Mutating a minibinder against a DUF5753 domain-containing protein

The target is a DUF5753 domain-containing protein, of which this sequence may be a single domain: MRMGVDVVLMQVTQRGTSPKKRRLTTVEFVQDEADLFSGLCVNSSLPMLNRVDPYRTQILTPADMPQFISEVEATCDLVKGQRERDILRKIHELAERCAEAASLELHLQGD

The binder starts as this 85-residue design: DYVGRDLYDRLKRYLFNERFRERGIEVRATEDDSLIVRFPDGKRMRFMYDANNDILMAPNARIRDKDEAVRFYEDLRREVERYLQ

Folding the sequences together gives this model.
Amino acid sequence: MRMGVDVVLMQVTQRGTSPKKRRLTTVEFVQDEADLFSGLCVNSSLPMLNRVDPYRTQILTPADMPQFISEVEATCDLVKGQRERDILRKIHELAERCAEAASLELHLQGD
Amino acid sequence: DYVGRDLYDRLKRYLFNERFRERGIEVRATEDDSLIVRFPDGKRMRFMYDANNDILMAPNARIRDKDEAVRFYEDLRREVERYLQ
């Protein structure tokens, strides 16, 4: 089964109590070429990564970033391939940026 | 003049082609203005349209200029044609 999960850093410009009033702009992304990140999520023993559904979009807020960053770092320490480490480092950079601004979100976009 | 939107629409018309599907090129449009292309060798590409900035987002590229859009479209066509041979 070939499914990818792209990681997209989004700027939210019209935040409110209603999701329908949200305005989103793509700031940056890491595309899951060759389905590397999706495979790491599906096979992960870590709760936030393993919860990622490659058929849907998961939205992570800055409050989610400490755990997400910790799990990405732990995964990067475990993988042996350079391509896997490279994509995880790029994702880590986006997650750190998301953690620094309340107006940002990280969208994990499946197929 | 909406360069990003015009490119996105052009890509959509070009990629949704029965001849491509017969050669193992799978294309899907999402509800959020993305096109996902899978080639027979496992390569995966996502094209996203950012309506707020009129930008087509592609792997390693952000396209909002007409000259860039022409070059990008020509490059993509050449890549697809390599799979059709």
């Amino acid at each position: 089964m070939r499914m990818g999960v792209d990681v997209v850093l989004m700027q939210v410009t019209q935040r409110g109590t209603s999701p329908k009033k949200r305005r989103l702009t793509t700031v940056e992304f890491v595309q899951d070429e060759a389905d590397l990140f999706s495979g790491l999520c599906v096979n992960s023993s870590l709760p936030m990564l393993n919860r990622v559904d490659p058929y849907r979009t998961q939205i992570l807020t800055p409050a989610d970033m400490p755990q997400f960053i910790s799990e990405v770092e732990a995964t990067c320490d475990l993988v042996k391939g350079q391509r896997e480490r490279d994509i995880l480092r790029k994702i880590h950079e986006l997650a750190e940026r998301c953690a620094e601004a309340a107006s940002l979100e990280l969208h994990l976009q499946g197929d | 003049d909406y360069v990003g939107r015009d490119l996105y629409d052009r890509l959509k018309r070009y990629l949704f082609n029965e001849r491509f599907r017969e050669r193992g090129i799978e294309v899907r449009a999402t509800e959020d203005d993305s096109l996902i292309v899978r080639f027979p060798d496992g390569k995966r590409m996502r094209f996203m349209y950012d309506a707020n900035n009129d930008i087509l987002m592609a792997p390693n590229a952000r396209i909002r200029d007409k000259d860039e859009a022409v070059r990008f479209y020509e490059d993509l066509r050449r890549e697809v044609e390599r799979y059709l041979q």

The site combines target strands, which carry D6, V8, R23 to F29 and Q109, with loops that include R2, Q31, D35, T57 and the last residue, D111. All structures and changes in binding described here are computed, with none measured in a laboratory. Each design is made from the parent sequence, meaning the best one so far. Residues belong to the binder unless marked as the target's.

1. What does M48→I do in the binder's third strand? Result: The design ranks about level with the parent sequence, which stays. Isoleucine rests against target F29 as methionine does, and D50 gains a hydrogen bond to the backbone of target T26. Either hydrophobic side chain seems to suit the aromatic ring.

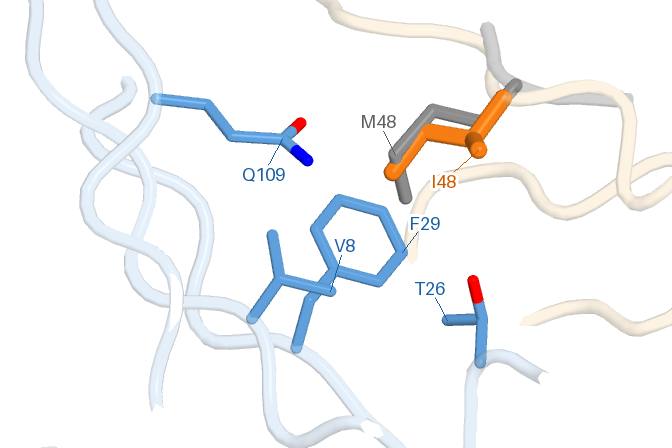
M48→I, with the old side chain in gray, the new one in orange, and target V8, T26, F29 and Q109 in blue. The close-ups each come from a single predicted structure, whose polar contacts are dashed; the text goes by what most predictions agree on, which may be fewer bonds.

2. How does R62→M fare in the fifth strand? Result: Predicted binding is essentially unchanged, and the mutation is not kept. Arginine forms a salt bridge with target E28 and a hydrogen bond to the backbone of target V27, whereas methionine only grazes target T26 and V27. Those polar contacts appear dispensable.

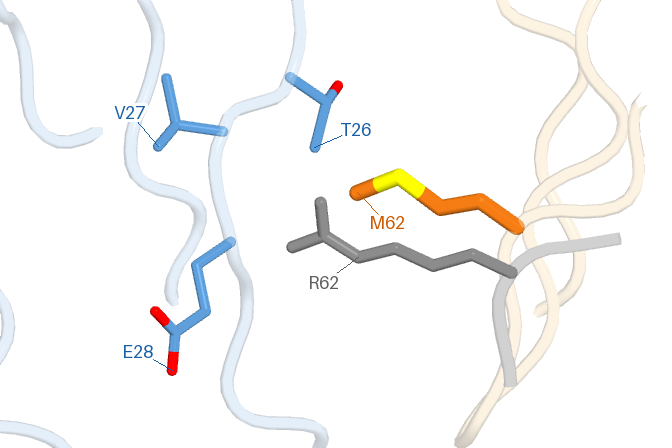
R62→M beside target T26, V27 and E28.

3. What happens when D32→F, N52→Y and V80→L are combined? Result: The design comes out behind in the prediction and is dropped. In the parent sequence, loop residue N52 hydrogen-bonds to target R23 and the backbone of target L24, D32 brushes target Q109, and V80 has no steady target contact. The variant cannot be placed reliably, so the contacts do not show which larger side chain is responsible.

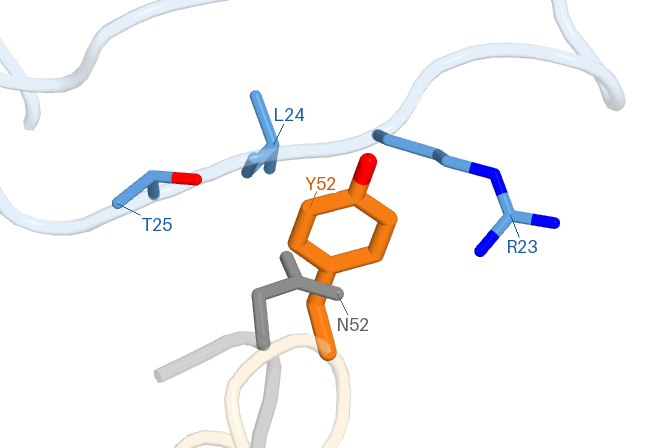
N52→Y with target R23, L24 and T25.

4. What is the effect of D50→H in the third strand? Result: The ranking hardly moves, so D50 stays. Aspartate skims target T25 and T26, while histidine lies against that T26 and hydrogen-bonds to it. An added contact need not bring a predicted gain.

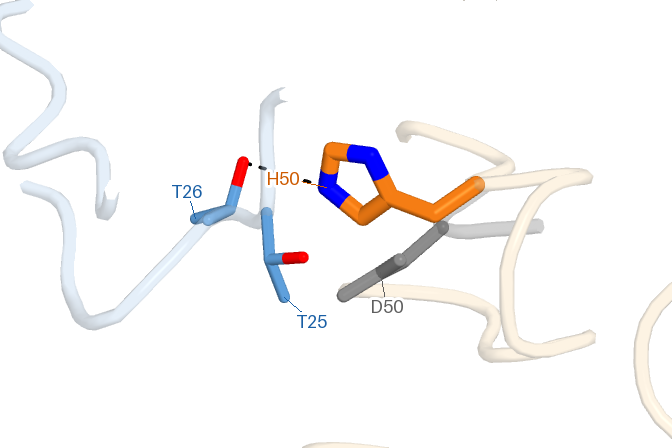
D50→H next to target T25 and T26.

5. How does M48→L compare? Result: This design is predicted to bind more tightly and becomes the parent sequence. Leucine trades methionine's packing against target F29 for light contact with target V8, T26 and Q109. Meanwhile, R46 settles against target Q109 and D50 hydrogen-bonds to the backbone of target T26. Isoleucine also brings that bond without a gain, so leucine's shape may help by letting neighbours such as R46 fit better.

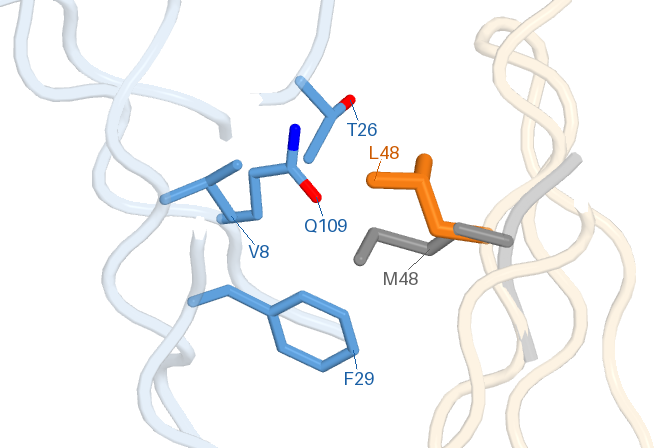
M48→L among target V8, T26, F29 and Q109.

6. What follows from R28→K, R38→E and R62→Q together? Result: The design ranks far lower and is discarded, with no dependable position on the target. In the parent sequence, R38 on the second strand forms salt bridges with target D35 and D111, while R28 and R62 hydrogen-bond to the backbone of target D111 and V27, respectively. Glutamate at 38 would plausibly repel those aspartates, though its effect is not isolated.

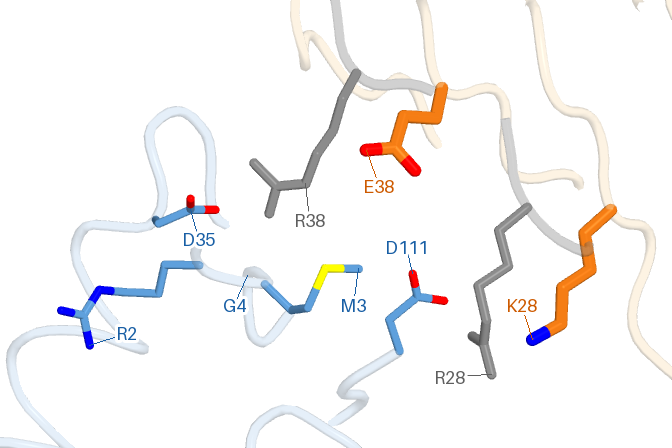
R38→E and R28→K near target R2, D35 and D111.

7. Does L84→F in the third helix change anything? Result: The prediction is about even, and L84 remains. Neither side chain makes lasting contact with the target, which fits the lack of change.

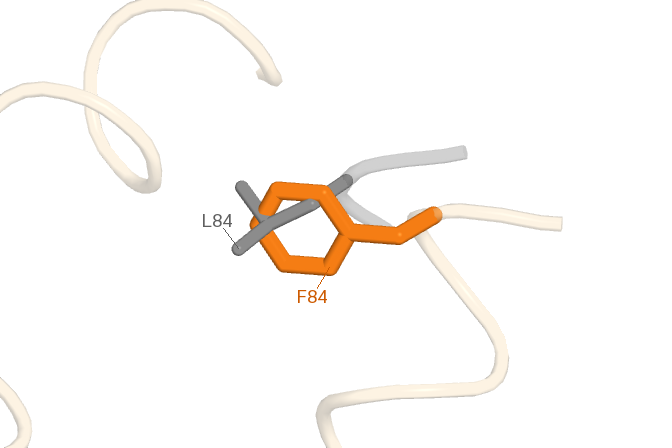
L84→F, with no target residue near enough to draw.

8. How does the binder respond to R38→M, F39→L and K43→N? Result: It is predicted to bind far more weakly, and the parent sequence stands. The variant's placement is uncertain. Beforehand, F39 and K43 only brush target R2 and E33, respectively, whereas R38 holds its salt bridges and hydrogen-bonds to the backbone of target R2, despite their like charges. Losing R38 is a likely cause, but the other mutations may contribute.

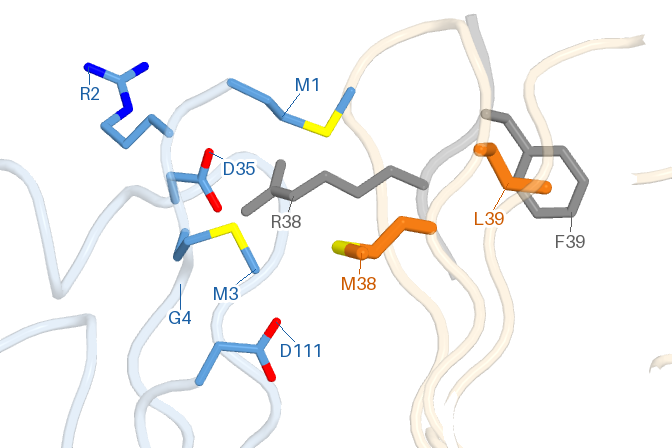
R38→M and F39→L with target R2, M3, D35 and D111.

9. What about R28→V, R38→K and R44→M? Result: This set falls far behind in the prediction and is left out. All three arginines contact target D111, and R44, on the third strand, also forms a salt bridge with target D6. No trustworthy pose emerges for the variant. The acidic patch may need more positive charge and hydrogen bonding than a lone lysine supplies.

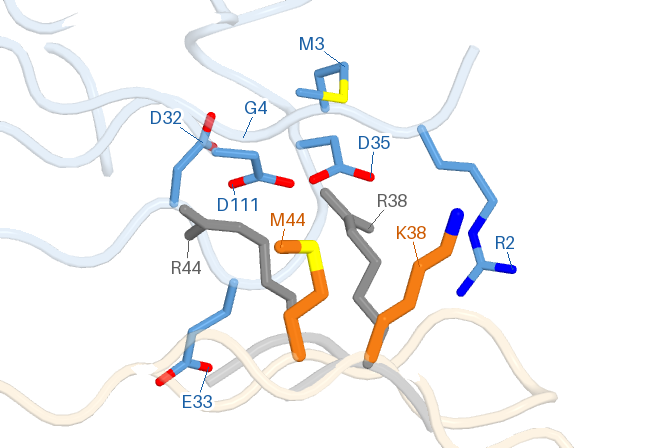
R44→M and R38→K, overlaid on the earlier design's pose, near target R2, G4, D35 and D111.

10. What does N52→E do in its loop? Result: It roughly ties with the parent sequence in the prediction and is not adopted. Glutamate still lies against target R23 and T25, but exchanges the hydrogen bonds to target R23 and L24 for a salt bridge with that arginine. The two arrangements seem to be of similar worth.

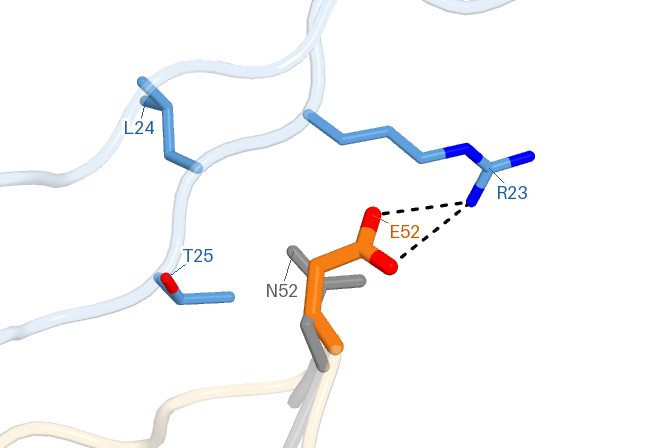
N52→E beside target R23, L24 and T25.

11. Where do R44→K, L48→Y and R62→M leave the design? Result: It ranks far lower, with no reliable pose, and none of the mutations is kept. R62→M alone is neutral in an earlier parent sequence, which points toward the other two. Lysine may fail to span target D6 and D111 as arginine does, or tyrosine may crowd the space by target V8 and T26.

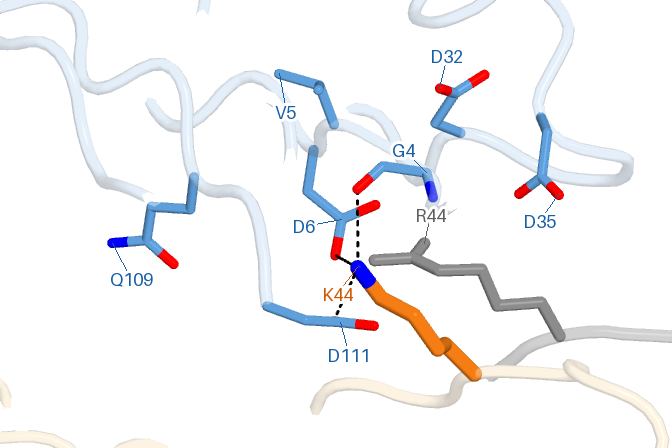
R44→K with target G4, D6, D35 and D111.

12. What comes of the loop mutation D32→E? Result: The design comes out ahead in the prediction and takes over as the parent sequence. Aspartate scarcely reaches target T57 and Q109, while glutamate hydrogen-bonds to that threonine. With the charge unchanged, the extra reach probably explains the gain.

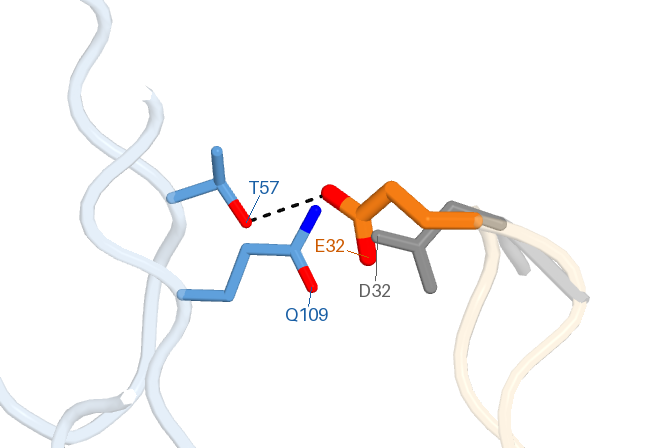
D32→E near target T57 and Q109.

13. How do R13→E, F16→Y and M45→Q fare together? Result: The design ranks higher, and all three enter the parent sequence. Positions 13 and 16 have no steady target contact before or after, and position 45 grazes target Q31 with either side chain. The contacts do not explain the gain, and no single mutation can be credited.

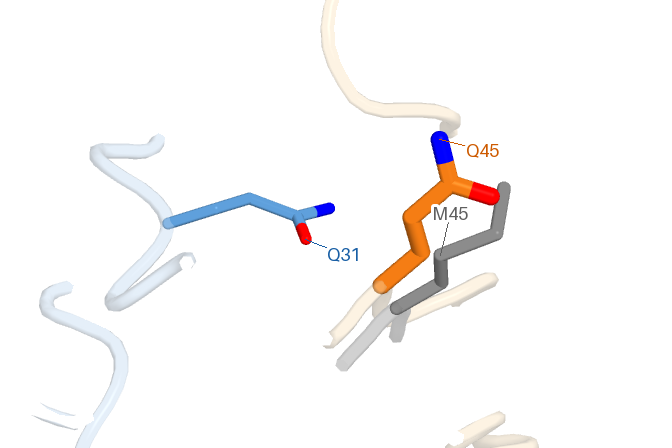
M45→Q beside target Q31.

14. What does I36→K do in the second strand? Result: Predicted binding is far weaker, so I36 stays. Isoleucine sits against target D111, and the lysine variant cannot be positioned with confidence. Although a positive charge near aspartate looks attractive, this spot may need a branched hydrophobic side chain that supports both the strand and the packing.

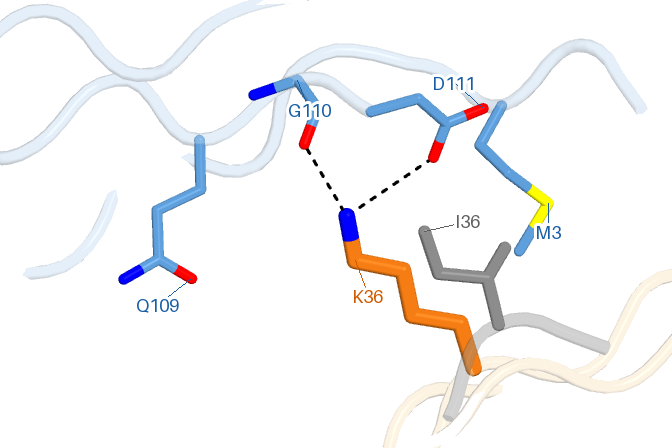
I36→K with target M3, Q109, G110 and D111.

15. What happens with R28→H, A51→P and K66→F? Result: The design is predicted to bind more tightly and is the new parent sequence. R28 by now hardly touches target D111, whereas histidine rests against it and hydrogen-bonds to its backbone. R46 and P59 gain packing against target F29, and N52 loses a hydrogen bond to target R23. Histidine may be what helps, but positions 51 and 66, though lacking steady target contact, could act through the binder's shape.

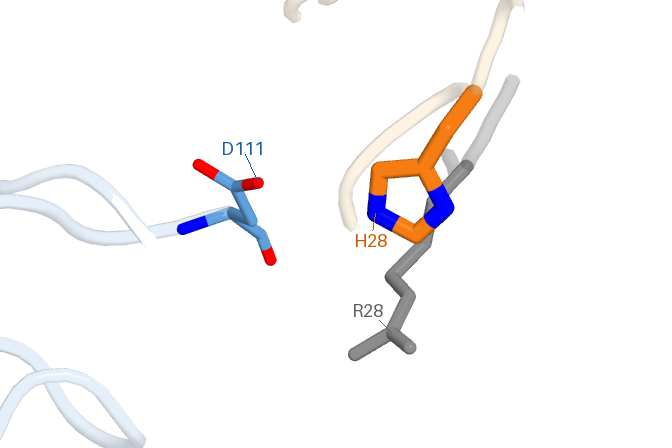
R28→H next to target D111.

16. How does the combination of I36→N, N52→W and P59→W compare? Result: It comes out far behind in the prediction and is set aside, its placement unresolved. The parent sequence has I36 against target D111, N52 against target R23, and P59 against target F29 and Q31. A polar residue at 36 could be costly, as lysine is, but either bulky tryptophan could also disturb the fit.

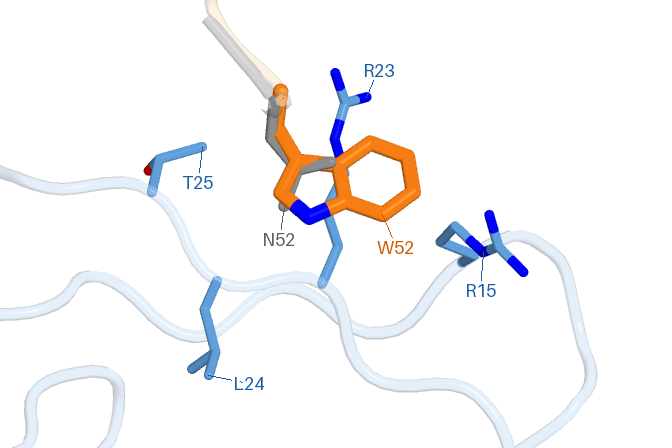
N52→W, overlaid on the earlier design's pose, with target R15, R23, L24 and T25.

17. What is the effect of the loop mutation N17→Y? Result: The design ranks far lower, and N17 is retained. Neither residue steadily touches the target, although D50 loses its packing against target T25. That hardly accounts for so large a drop, and an effect on the binder's own fold is one possibility.

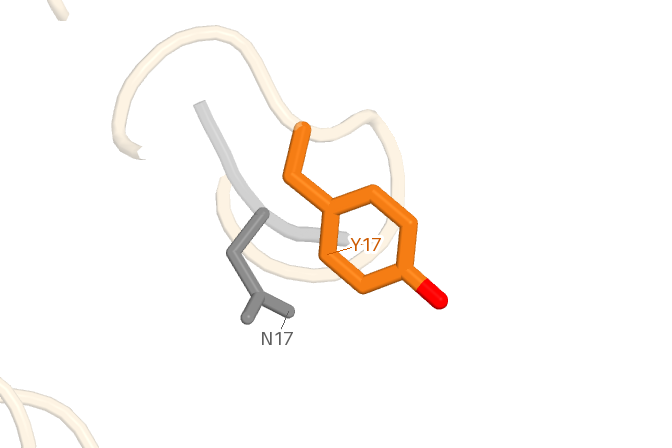
N17→Y, with no target residue within drawing distance.

18. What does R44→P do in the third strand? Result: The variant is predicted to bind far more weakly and is not carried forward. Arginine lies against target G4 and forms salt bridges with target D6 and D111, while the proline variant has no dependable pose. Proline removes both the charge and a backbone hydrogen-bond donor, so it may disrupt the strand as well as the salt bridges.

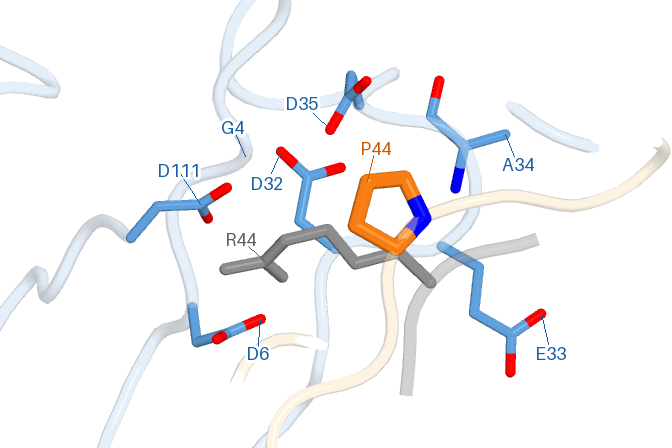
R44→P, overlaid on the earlier design's pose, near target G4, D6 and D111.

19. How does M57→R fare in the fourth strand? Result: It lands far behind in the prediction, leaving the parent sequence unchanged. Arginine keeps methionine's packing against target T26 and adds a hydrogen bond to its backbone. However, D50 loses its packing with target T26, as does N53 with target T25, suggesting that the long charged side chain unsettles its neighbours.

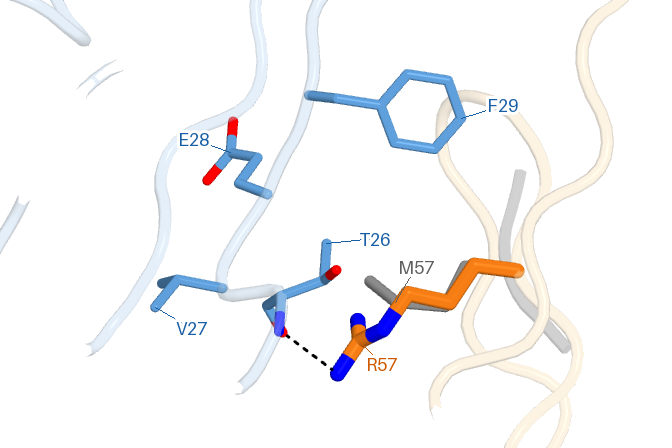
M57→R beside target T26, V27, E28 and F29.

The best overall is design 15, which ranks far higher than the start and has a confidently predicted interface. It carries R13→E, F16→Y, R28→H, D32→E, M45→Q, M48→L, A51→P and K66→F.

Its sequence is: DYVGRDLYDRLKEYLYNERFRERGIEVHATEEDSLIVRFPDGKRQRFLYDPNNDILMAPNARIRDFDEAVRFYEDLRREVERYLQ

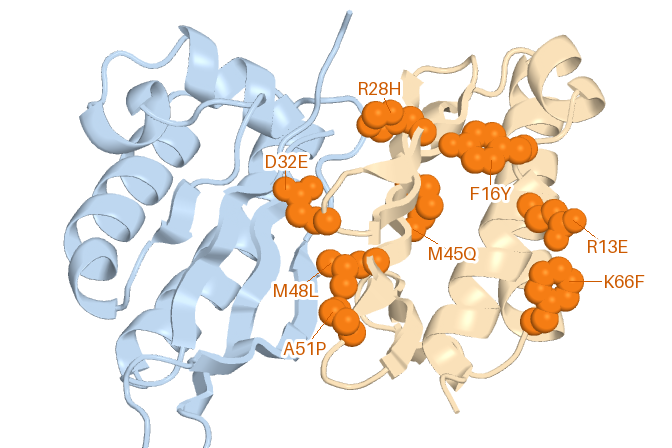
The whole final complex, with the target in pale blue, the binder in pale orange, and side chains that differ from the start as orange spheres.

What does this target want from a binder? The predictions favor arginines facing its acidic patch: R38 toward target D35 and D111, and R44 toward target D6 and D111. Every design replacing either ranks far lower, although R38 is never changed alone. R46 also pairs with target D6, but is untested. Beside this patch, the predictions favor hydrophobic I36 against target D111 and a glutamate at 32 long enough to reach target T57. H28 fits against target D111 too, though its benefit is not isolated.

Along target T25 to F29, the favored side chains include leucine at 48 and methionine at 57, with P59 nearby. Positions 50 and 52 tolerate the polar replacements tried singly, and position 62 can do without its charge. The predictions argue against stripping or reversing the positive charge at 38 and 44, adding positive charge at 36 or 57, and placing proline at 44. They also disfavor tyrosine at 17, even though that position has no steady contact with the target.